The site on this MoaD/ThiS family protein from Thermogladius poses a problem of mixed chemistry. Its strands expose aromatic and aliphatic side chains beside basic ones, and the adjoining loops carry acids, so an antibody must cover a greasy surface while accommodating the charges around it.

The target sequence: MLEVYIKAYGVLGDYVREGRYTFREGVTVRELVETLVPLEVRRRFSIVVFVNDEPAPESRVVYNGDRVVLLPPSSGG

The starting antibody Fv: VH: EVQLVESGGGLVQPGGSLRLSCAASGFTFSRYGMNWVRQAPGKGLEWVSYISSDGSVIYYADSVKGRFTISRDNAKNSLYLQMNSLRAEDTAVYYCARLNLFPWSEDDPDGGNYWGQGTLVTVSS VL: DIVMTQSPLSLPVTPGEPASISCRSSQSLLLNPDINLLDWYLQKPGQSPQLLIYLADNRFSGVPDRFSGSGSGTDFTLKISRVEAEDVGVYYCMQRGKPVTFGQGTRLEIK

This is the structural model for those sequences.
Amino acid sequence: MLEVYIKAYGVLGDYVREGRYTFREGVTVRELVETLVPLEVRRRFSIVVFVNDEPAPESRVVYNGDRVVLLPPSSGG
Amino acid sequence: EVQLVESGGGLVQPGGSLRLSCAASGFTFSRYGMNWVRQAPGKGLEWVSYISSDGSVIYYADSVKGRFTISRDNAKNSLYLQMNSLRAEDTAVYYCARLNLFPWSEDDPDGGNYWGQGTLVTVSS
Amino acid sequence: DIVMTQSPLSLPVTPGEPASISCRSSQSLLLNPDINLLDWYLQKPGQSPQLLIYLADNRFSGVPDRFSGSGSGTDFTLKISRVEAEDVGVYYCMQRGKPVTFGQGTRLEIK
Repeated sequence: MLEVYIKAYGVLGDYVREGRYTFREGVTVRELVETLVPLEVRRRFSIVVFVNDEPAPESRVVYNGDRVVLLPPSSGG
Repeated sequence: EVQLVESGGGLVQPGGSLRLSCAASGFTFSRYGMNWVRQAPGKGLEWVSYISSDGSVIYYADSVKGRFTISRDNAKNSLYLQMNSLRAEDTAVYYCARLNLFPWSEDDPDGGNYWGQGTLVTVSS
Repeated sequence: DIVMTQSPLSLPVTPGEPASISCRSSQSLLLNPDINLLDWYLQKPGQSPQLLIYLADNRFSGVPDRFSGSGSGTDFTLKISRVEAEDVGVYYCMQRGKPVTFGQGTRLEIK
């Protein structure tokens, strides 16, 4: 089992509580997001993910001690 | 205790070269991107370069492109700046810095932003 | 590059009085409607810079509550509700784009 620190910003903070979460070994960013964020939210928003302050693709494997940030997409900025 | 310790500064003539090093400890160096930031005597801060955690993404300030090369060795917890074709305007204190975009609690060494004490580079005839 | 413009550049203050520093960016710093990629740093005399405020209005842990940040888009403000002698130094705003750029700095001094 992995321990991962997660924080969601903006509207996503209403759906994902900040804190430490556990996942199986080999979990990807995509799987992590699917576990944390309801389908109806995922259908309305593309979710941007940073792992350890770097942008992370859906295929990125998450490791023990990783710090994951979930953001709504840029407003066009 | 997190530490970033720069070394390799000194006096060099215009057109010369120096290699700066930064030794990191107290946090998981290989997880985070790293920066060089410089400050000319009596002047403000100027960002110089960035390297991602695995070294795959690198950026330079326009003022140093083609002359400076950032690199890292994650096995040695070390960041480097190779400075070639030095000019008088490169005279500055050079800081090694970890600049987290999303800082967290100070109880977690991975959550903070950290700067070294700097190393002075003087480019003078 | 995003140009960061601070005002004033020199700020003499009587201890116990408030202080306010403005920072303007040449481009919007919004990452999304709620997040601005702007940080405030203090460099005390003879020291390396230290983080005060991140993402425009979040006080970093251990920073006294007399410091606060506000603003959005292109206009940002750092406020000190009551200046103390230990607050002397140069304040920088910094934007987190590519590349990172700093404002020119605001030198806060006790008069």

All structures and binding effects described here are predictions, not measurements. Antibody residues are marked HC (heavy chain) or LC (light chain), and unmarked residues belong to the target. Numbering runs sequentially along each chain.

At the start, HC Leu101, HC Phe102 and HC Trp104 in CDR-H3 lie against the strands, CDR-H1 and CDR-H2 meet the polar loops, and the light chain reaches Tyr9 and the stretch from Leu71 onward. Each mutant is built on and compared with the incumbent, the best design so far.

Mutating HC phenylalanine 102 to valine is predicted to be severely damaging. The ring rests against Tyr9, Phe50, Val69 and Leu71. Valine touches Lys7 but misses Phe50 and Leu71, and HC Trp104 loses Val69. Hydrophobicity without the ring's reach appears insufficient.

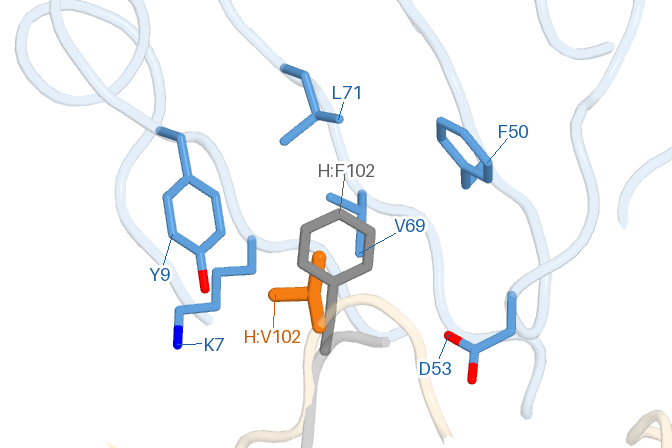
HC phenylalanine 102 to valine, with the old side chain gray, the new one orange, and target residues including Tyr9, Phe50 and Leu71 blue. Throughout, dashed lines are the polar contacts of just the one model drawn; only those that persist from model to model count as bonds in the text.

The mutant taking HC phenylalanine 102 to serine underperforms in silico. Serine meets only Phe50 and Asp53, and the antibody shifts, forming salt bridges from HC Arg31 to Asp66 and from HC Arg98 to Asp53. These may partly offset the lost nonpolar packing.

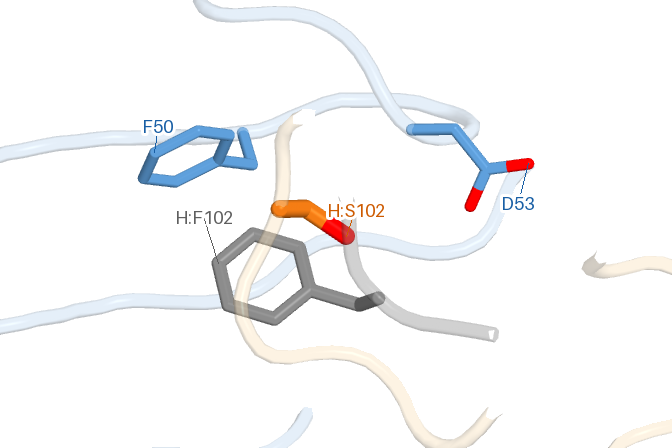
HC phenylalanine 102 to serine near Phe50 and Asp53, with the old binder superimposed on the new pose.

HC tryptophan 104 to glutamate, together with LC leucine 31 to histidine, is predicted to be tolerated, though the incumbent stays. Glutamate gives up packing against Tyr5, Arg67 and Val69 for a salt bridge to Lys7 and a hydrogen bond to Tyr9, but sits near the like charge of Glu18. The histidine loses Leu71. Polar gains may balance these costs.

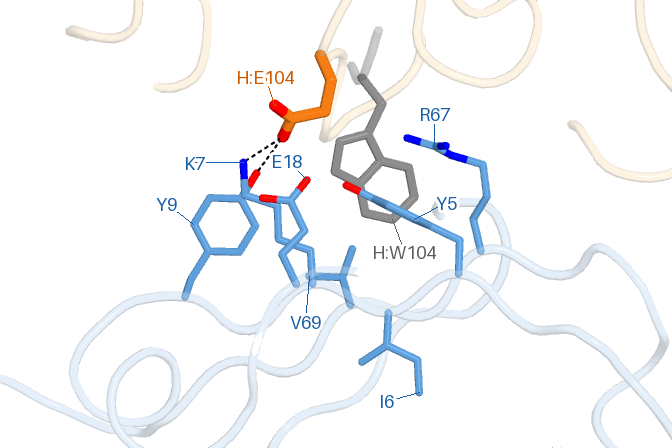
HC tryptophan 104 to glutamate, with Tyr5, Lys7, Tyr9 and Glu18.

Predicted affinity is lower with HC tyrosine 32 to asparagine and HC glycine 111 to lysine. The tyrosine's contact with Asn52 disappears and the lysine finds no stable partner, although HC Ser105 gains a hydrogen bond to Glu18. Either lost packing or added positive charge near Arg67 could be responsible.

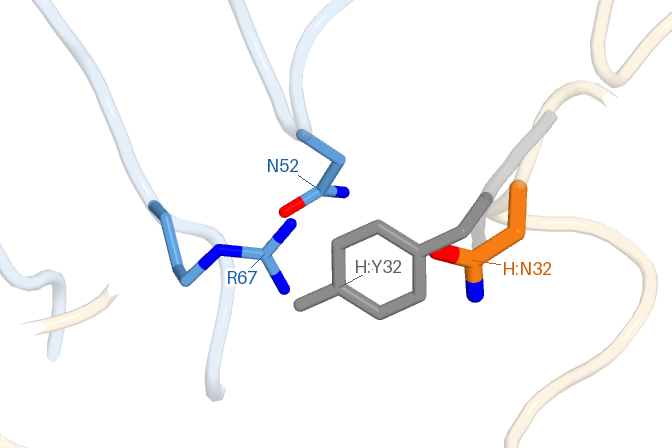
HC tyrosine 32 to asparagine, with Asn52 and Arg67.

HC tyrosine 50 to valine is disfavored by the calculation. The tyrosine only grazes Glu54, and valine makes no lasting contact, so the interface offers little explanation.

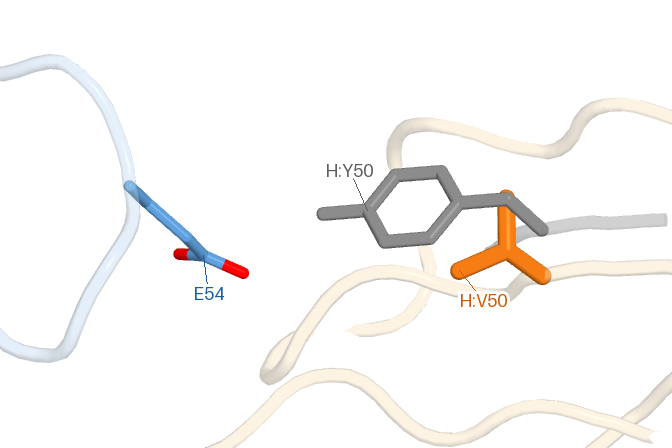
HC tyrosine 50 to valine beside Glu54.

Changing HC phenylalanine 102 to aspartate makes the antibody far less likely to bind, by the model. No reliable binding arrangement emerges, plausibly because a carboxylate is costly to bury among Tyr9, Phe50, Val69 and Leu71.

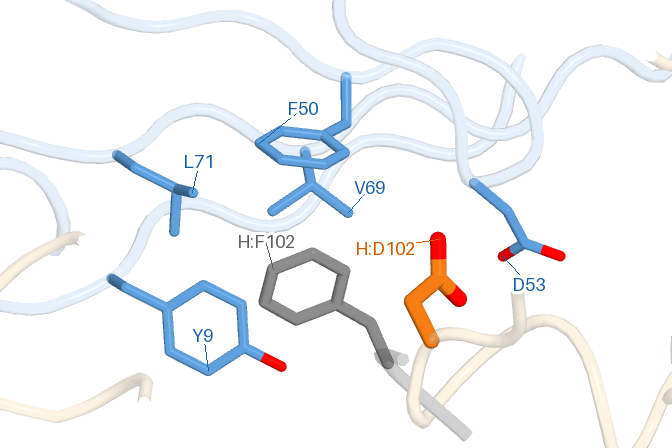
HC phenylalanine 102 to aspartate, with Tyr9, Phe50, Val69 and Leu71.

A mutant combining HC arginine 31 to proline and HC leucine 101 to proline underperforms badly in silico and cannot be placed with confidence. In the incumbent, the arginine hydrogen bonds to the backbone of Asn64 and Gly65, while the leucine covers Phe50 and bonds to Asp53 through its own backbone. Proline lacks an amide hydrogen and constrains a loop, so either mutation could be disruptive.

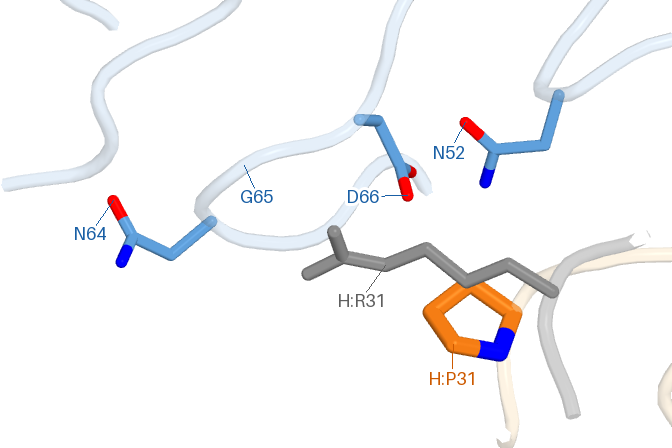
HC arginine 31 to proline, with Asn52, Asn64 and Gly65.

Pairing HC arginine 31 to lysine with LC asparagine 32 to alanine is predicted to be advantageous, and this mutant becomes the incumbent. Lysine keeps the hydrogen bond to the Asn64 backbone, forms a salt bridge with Asp66 and bonds through its own backbone to Arg67. Alanine surrenders a hydrogen bond to the Pro72 backbone. Elsewhere, HC Tyr32 moves from Asn52 to Arg67, HC Ser53 releases Glu54, and HC Asp108 and HC Asp110 gain salt bridges to Arg20. Better charge pairing may explain the gain, but neither mutation can be credited alone.

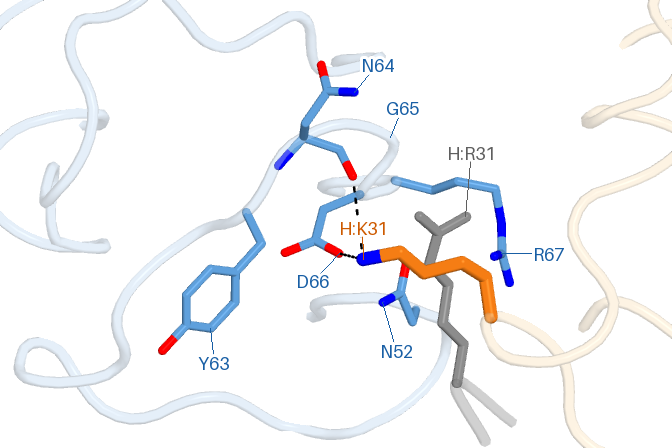
HC arginine 31 to lysine, with Asn64, Asp66 and Arg67.

LC proline 33 to glutamate leaves predicted affinity about level and is not retained. Proline lies against Pro72 and Ser74, whereas glutamate merely brushes that stretch, suggesting that close packing here contributes little.

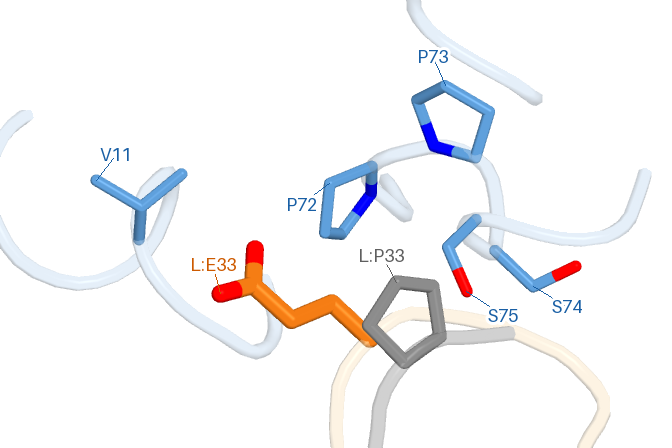
LC proline 33 to glutamate, with Pro72, Pro73 and Ser74.

The calculation strongly disfavors HC asparagine 100 to tyrosine. Asparagine lightly touches Asp53 and Arg67, and tyrosine only Asp53. Around it, HC Lys31 and HC Tyr32 trade Arg67 for Asn52, and HC Asp108 loses Arg20. The ring may disturb a loop arrangement that asparagine supports.

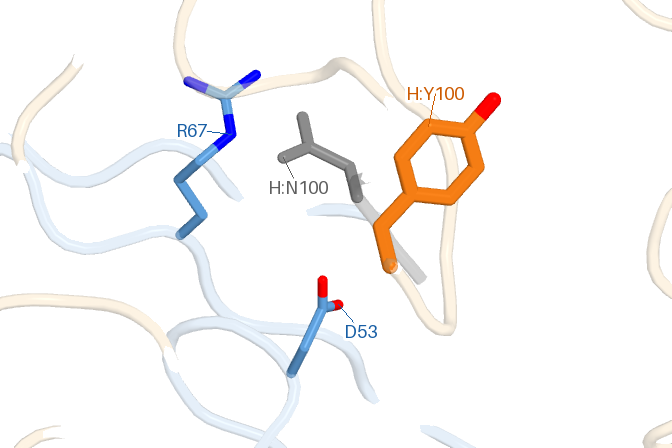
HC asparagine 100 to tyrosine, with Asp53 and Arg67.

With HC leucine 101 to aspartate and LC proline 33 to alanine, predicted affinity is much lower, and the model finds no dependable pose. The aspartate is the likelier cause, since it replaces packing against Phe50 with an acid beside Asp53, and the proline has already appeared replaceable. The pair does not isolate it, however.

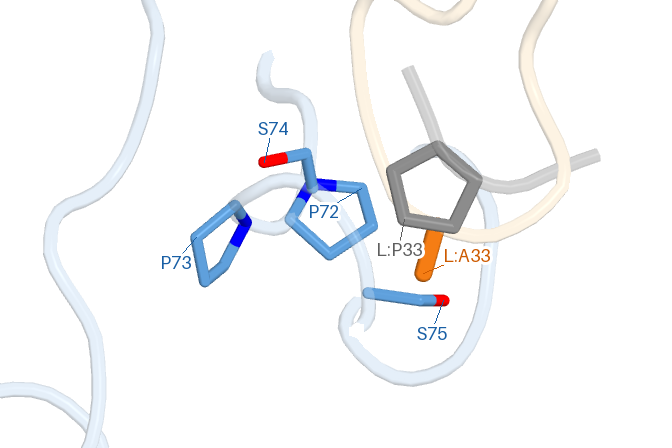
LC proline 33 to alanine, with Pro72 through Ser75.

HC tyrosine 32 to proline plus HC leucine 101 to phenylalanine is predicted to be highly damaging. Phenylalanine preserves the backbone hydrogen bond to Asp53 but not leucine's packing against Phe50 and Asp53. The proline and neighboring HC Lys31 lose Arg67, and HC Asp110 loses Arg20. A poorly fitting ring, a distorted CDR-H1 or both could account for this.

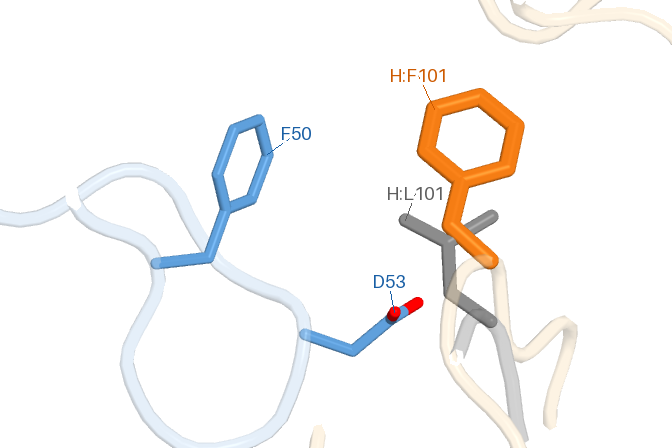
HC leucine 101 to phenylalanine, with Phe50 and Asp53.

The combination of HC phenylalanine 102 to tyrosine and HC aspartate 110 to serine underperforms by a wide margin in silico. Tyrosine holds Val69 and Leu71 but loses Tyr9 and Phe50. Serine cannot form the salt bridge to Arg20, and the one from HC Asp108 also breaks. The hydroxyl may suit the nonpolar patch poorly, but its effect is entangled with the lost charge.

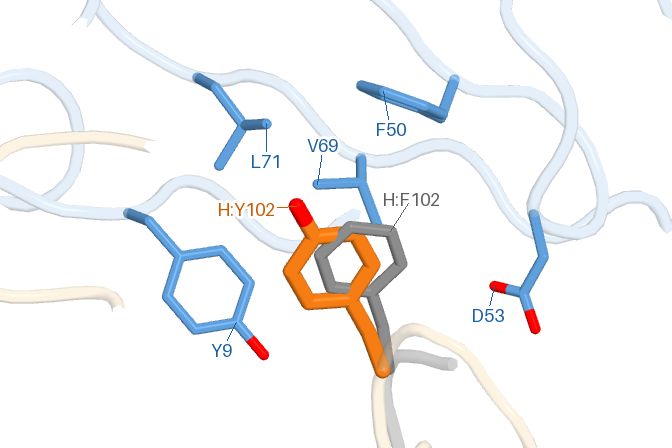
HC phenylalanine 102 to tyrosine, with Tyr9, Phe50, Val69 and Leu71.

Mutating HC aspartate 110 to asparagine leaves the antibody less likely to bind, by the model. The salt bridge to Arg20 gives way to glancing contacts with Tyr5 and Arg67. Since the side chains are similar in size, the charge is probably what matters.

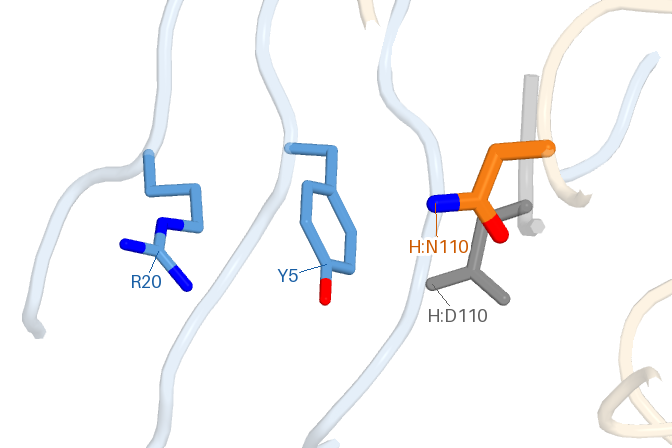
HC aspartate 110 to asparagine, with Tyr5 and Arg20.

HC glutamate 106 to aspartate outperforms the incumbent in silico and is carried forward. Neither side chain has a steady partner on the target, so contacts do not explain the gain. The shorter acid might influence the shape of CDR-H3.

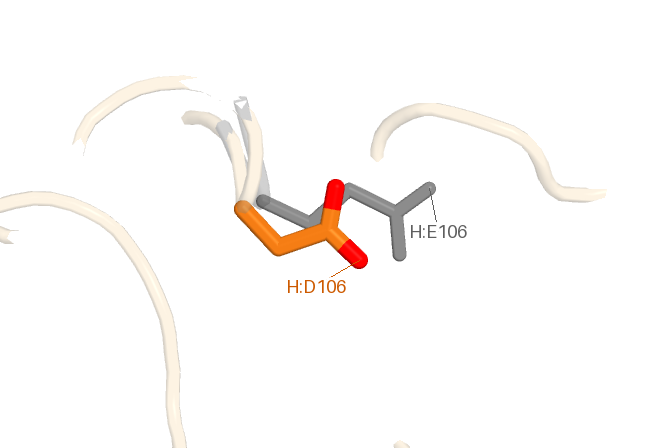
HC glutamate 106 to aspartate, with no target residue close enough to be drawn.

Predicted affinity is far lower for HC tryptophan 104 to phenylalanine with LC isoleucine 35 to valine. The tryptophan now rests on Tyr5 and Arg67; phenylalanine keeps Tyr5, leaves Arg67 and reaches Ile6, Lys7, Glu18 and Val69. Valine retains Tyr9 and adds Leu71, while LC Tyr54 gains a hydrogen bond to Lys7. These broader contacts do not explain the decline, and neither mutation can be singled out.

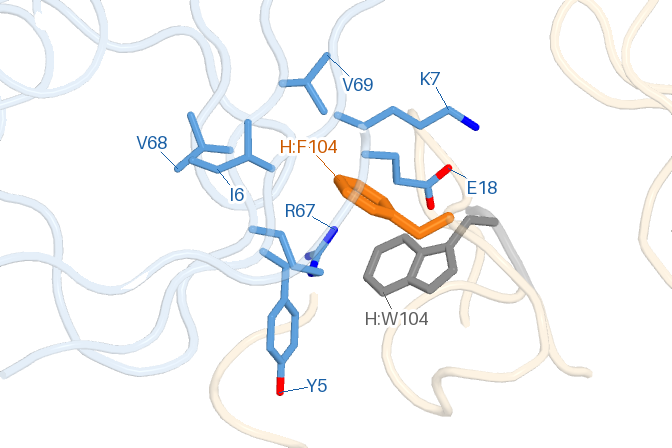
HC tryptophan 104 to phenylalanine, with Tyr5, Lys7, Arg67 and Val69.

HC asparagine 100 to serine is heavily disfavored by the calculation. Both residues only skim Asp53 and Arg67, so the contacts give no reason. With larger and smaller replacements both faring poorly, asparagine may have a specific role in organizing the loop.

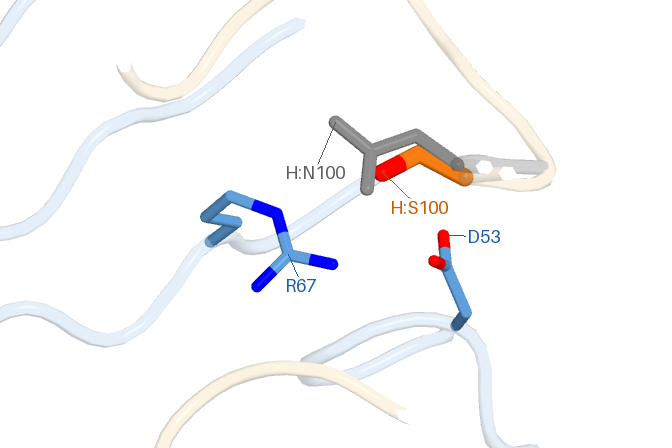
HC asparagine 100 to serine, with Asp53 and Arg67.

HC serine 105 to aspartate with LC proline 33 to glutamate is predicted to be roughly neutral, and the incumbent stands. Neither residue at HC 105 engages the target steadily, and glutamate loosens the packing along Pro72 to Ser74. HC Lys31 and HC Tyr32 exchange Arg67 for Asn52, HC Asp108 loses Arg20, and HC Ser53 regains a backbone hydrogen bond to Glu54, changes that apparently even out.

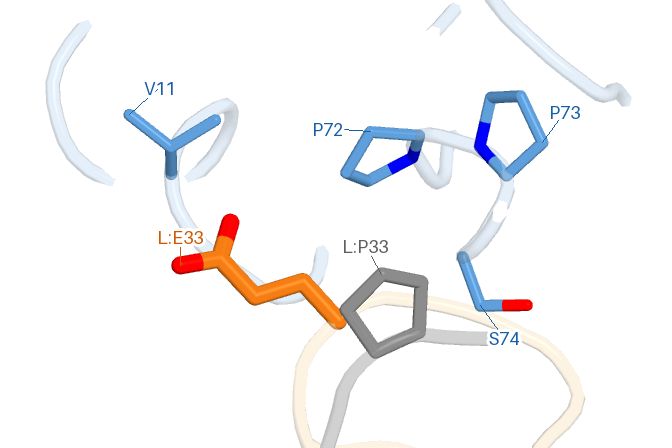
LC proline 33 to glutamate, with Val11 and Pro72 through Ser74.

The best design overall carries HC arginine 31 to lysine, HC glutamate 106 to aspartate and LC asparagine 32 to alanine. Its predicted affinity is higher than that of the starting antibody, and its interface is modelled with moderate confidence.

Its sequence: VH: EVQLVESGGGLVQPGGSLRLSCAASGFTFSKYGMNWVRQAPGKGLEWVSYISSDGSVIYYADSVKGRFTISRDNAKNSLYLQMNSLRAEDTAVYYCARLNLFPWSDDDPDGGNYWGQGTLVTVSS VL: DIVMTQSPLSLPVTPGEPASISCRSSQSLLLAPDINLLDWYLQKPGQSPQLLIYLADNRFSGVPDRFSGSGSGTDFTLKISRVEAEDVGVYYCMQRGKPVTFGQGTRLEIK

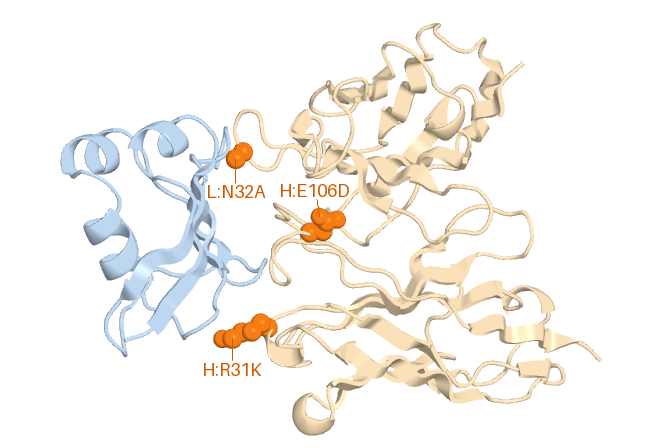
The final complex, with the target pale blue, the binder pale orange and the side chains that differ from the start as orange spheres.

Against this target, the predictions favor a nonpolar center bordered by matched charges. The center is phenylalanine at HC 102, spanning Tyr9, Phe50, Val69 and Leu71, supported by leucine at HC 101 with its backbone bond to Asp53. At the border they favor aspartate at HC 110, which joins HC Asp108 at Arg20, and lysine at HC 31 facing Asp66, though the lysine's benefit is seen only alongside alanine at LC 32. Within CDR-H3 they prefer asparagine at HC 100 and aspartate at HC 106, despite little or no target contact, and in CDR-H2 tyrosine over valine at HC 50.

The model leaves room for variation at LC 33 and, on the evidence of paired mutations, at LC 31 and HC 105, while results at HC 104 are mixed. It argues against small or charged residues at HC 102 and against neutralizing HC 110. Less certainly, because those mutations come in pairs, it also argues against tyrosine at HC 102, replacing HC Leu101 or HC Tyr32, and placing proline in CDR-H1.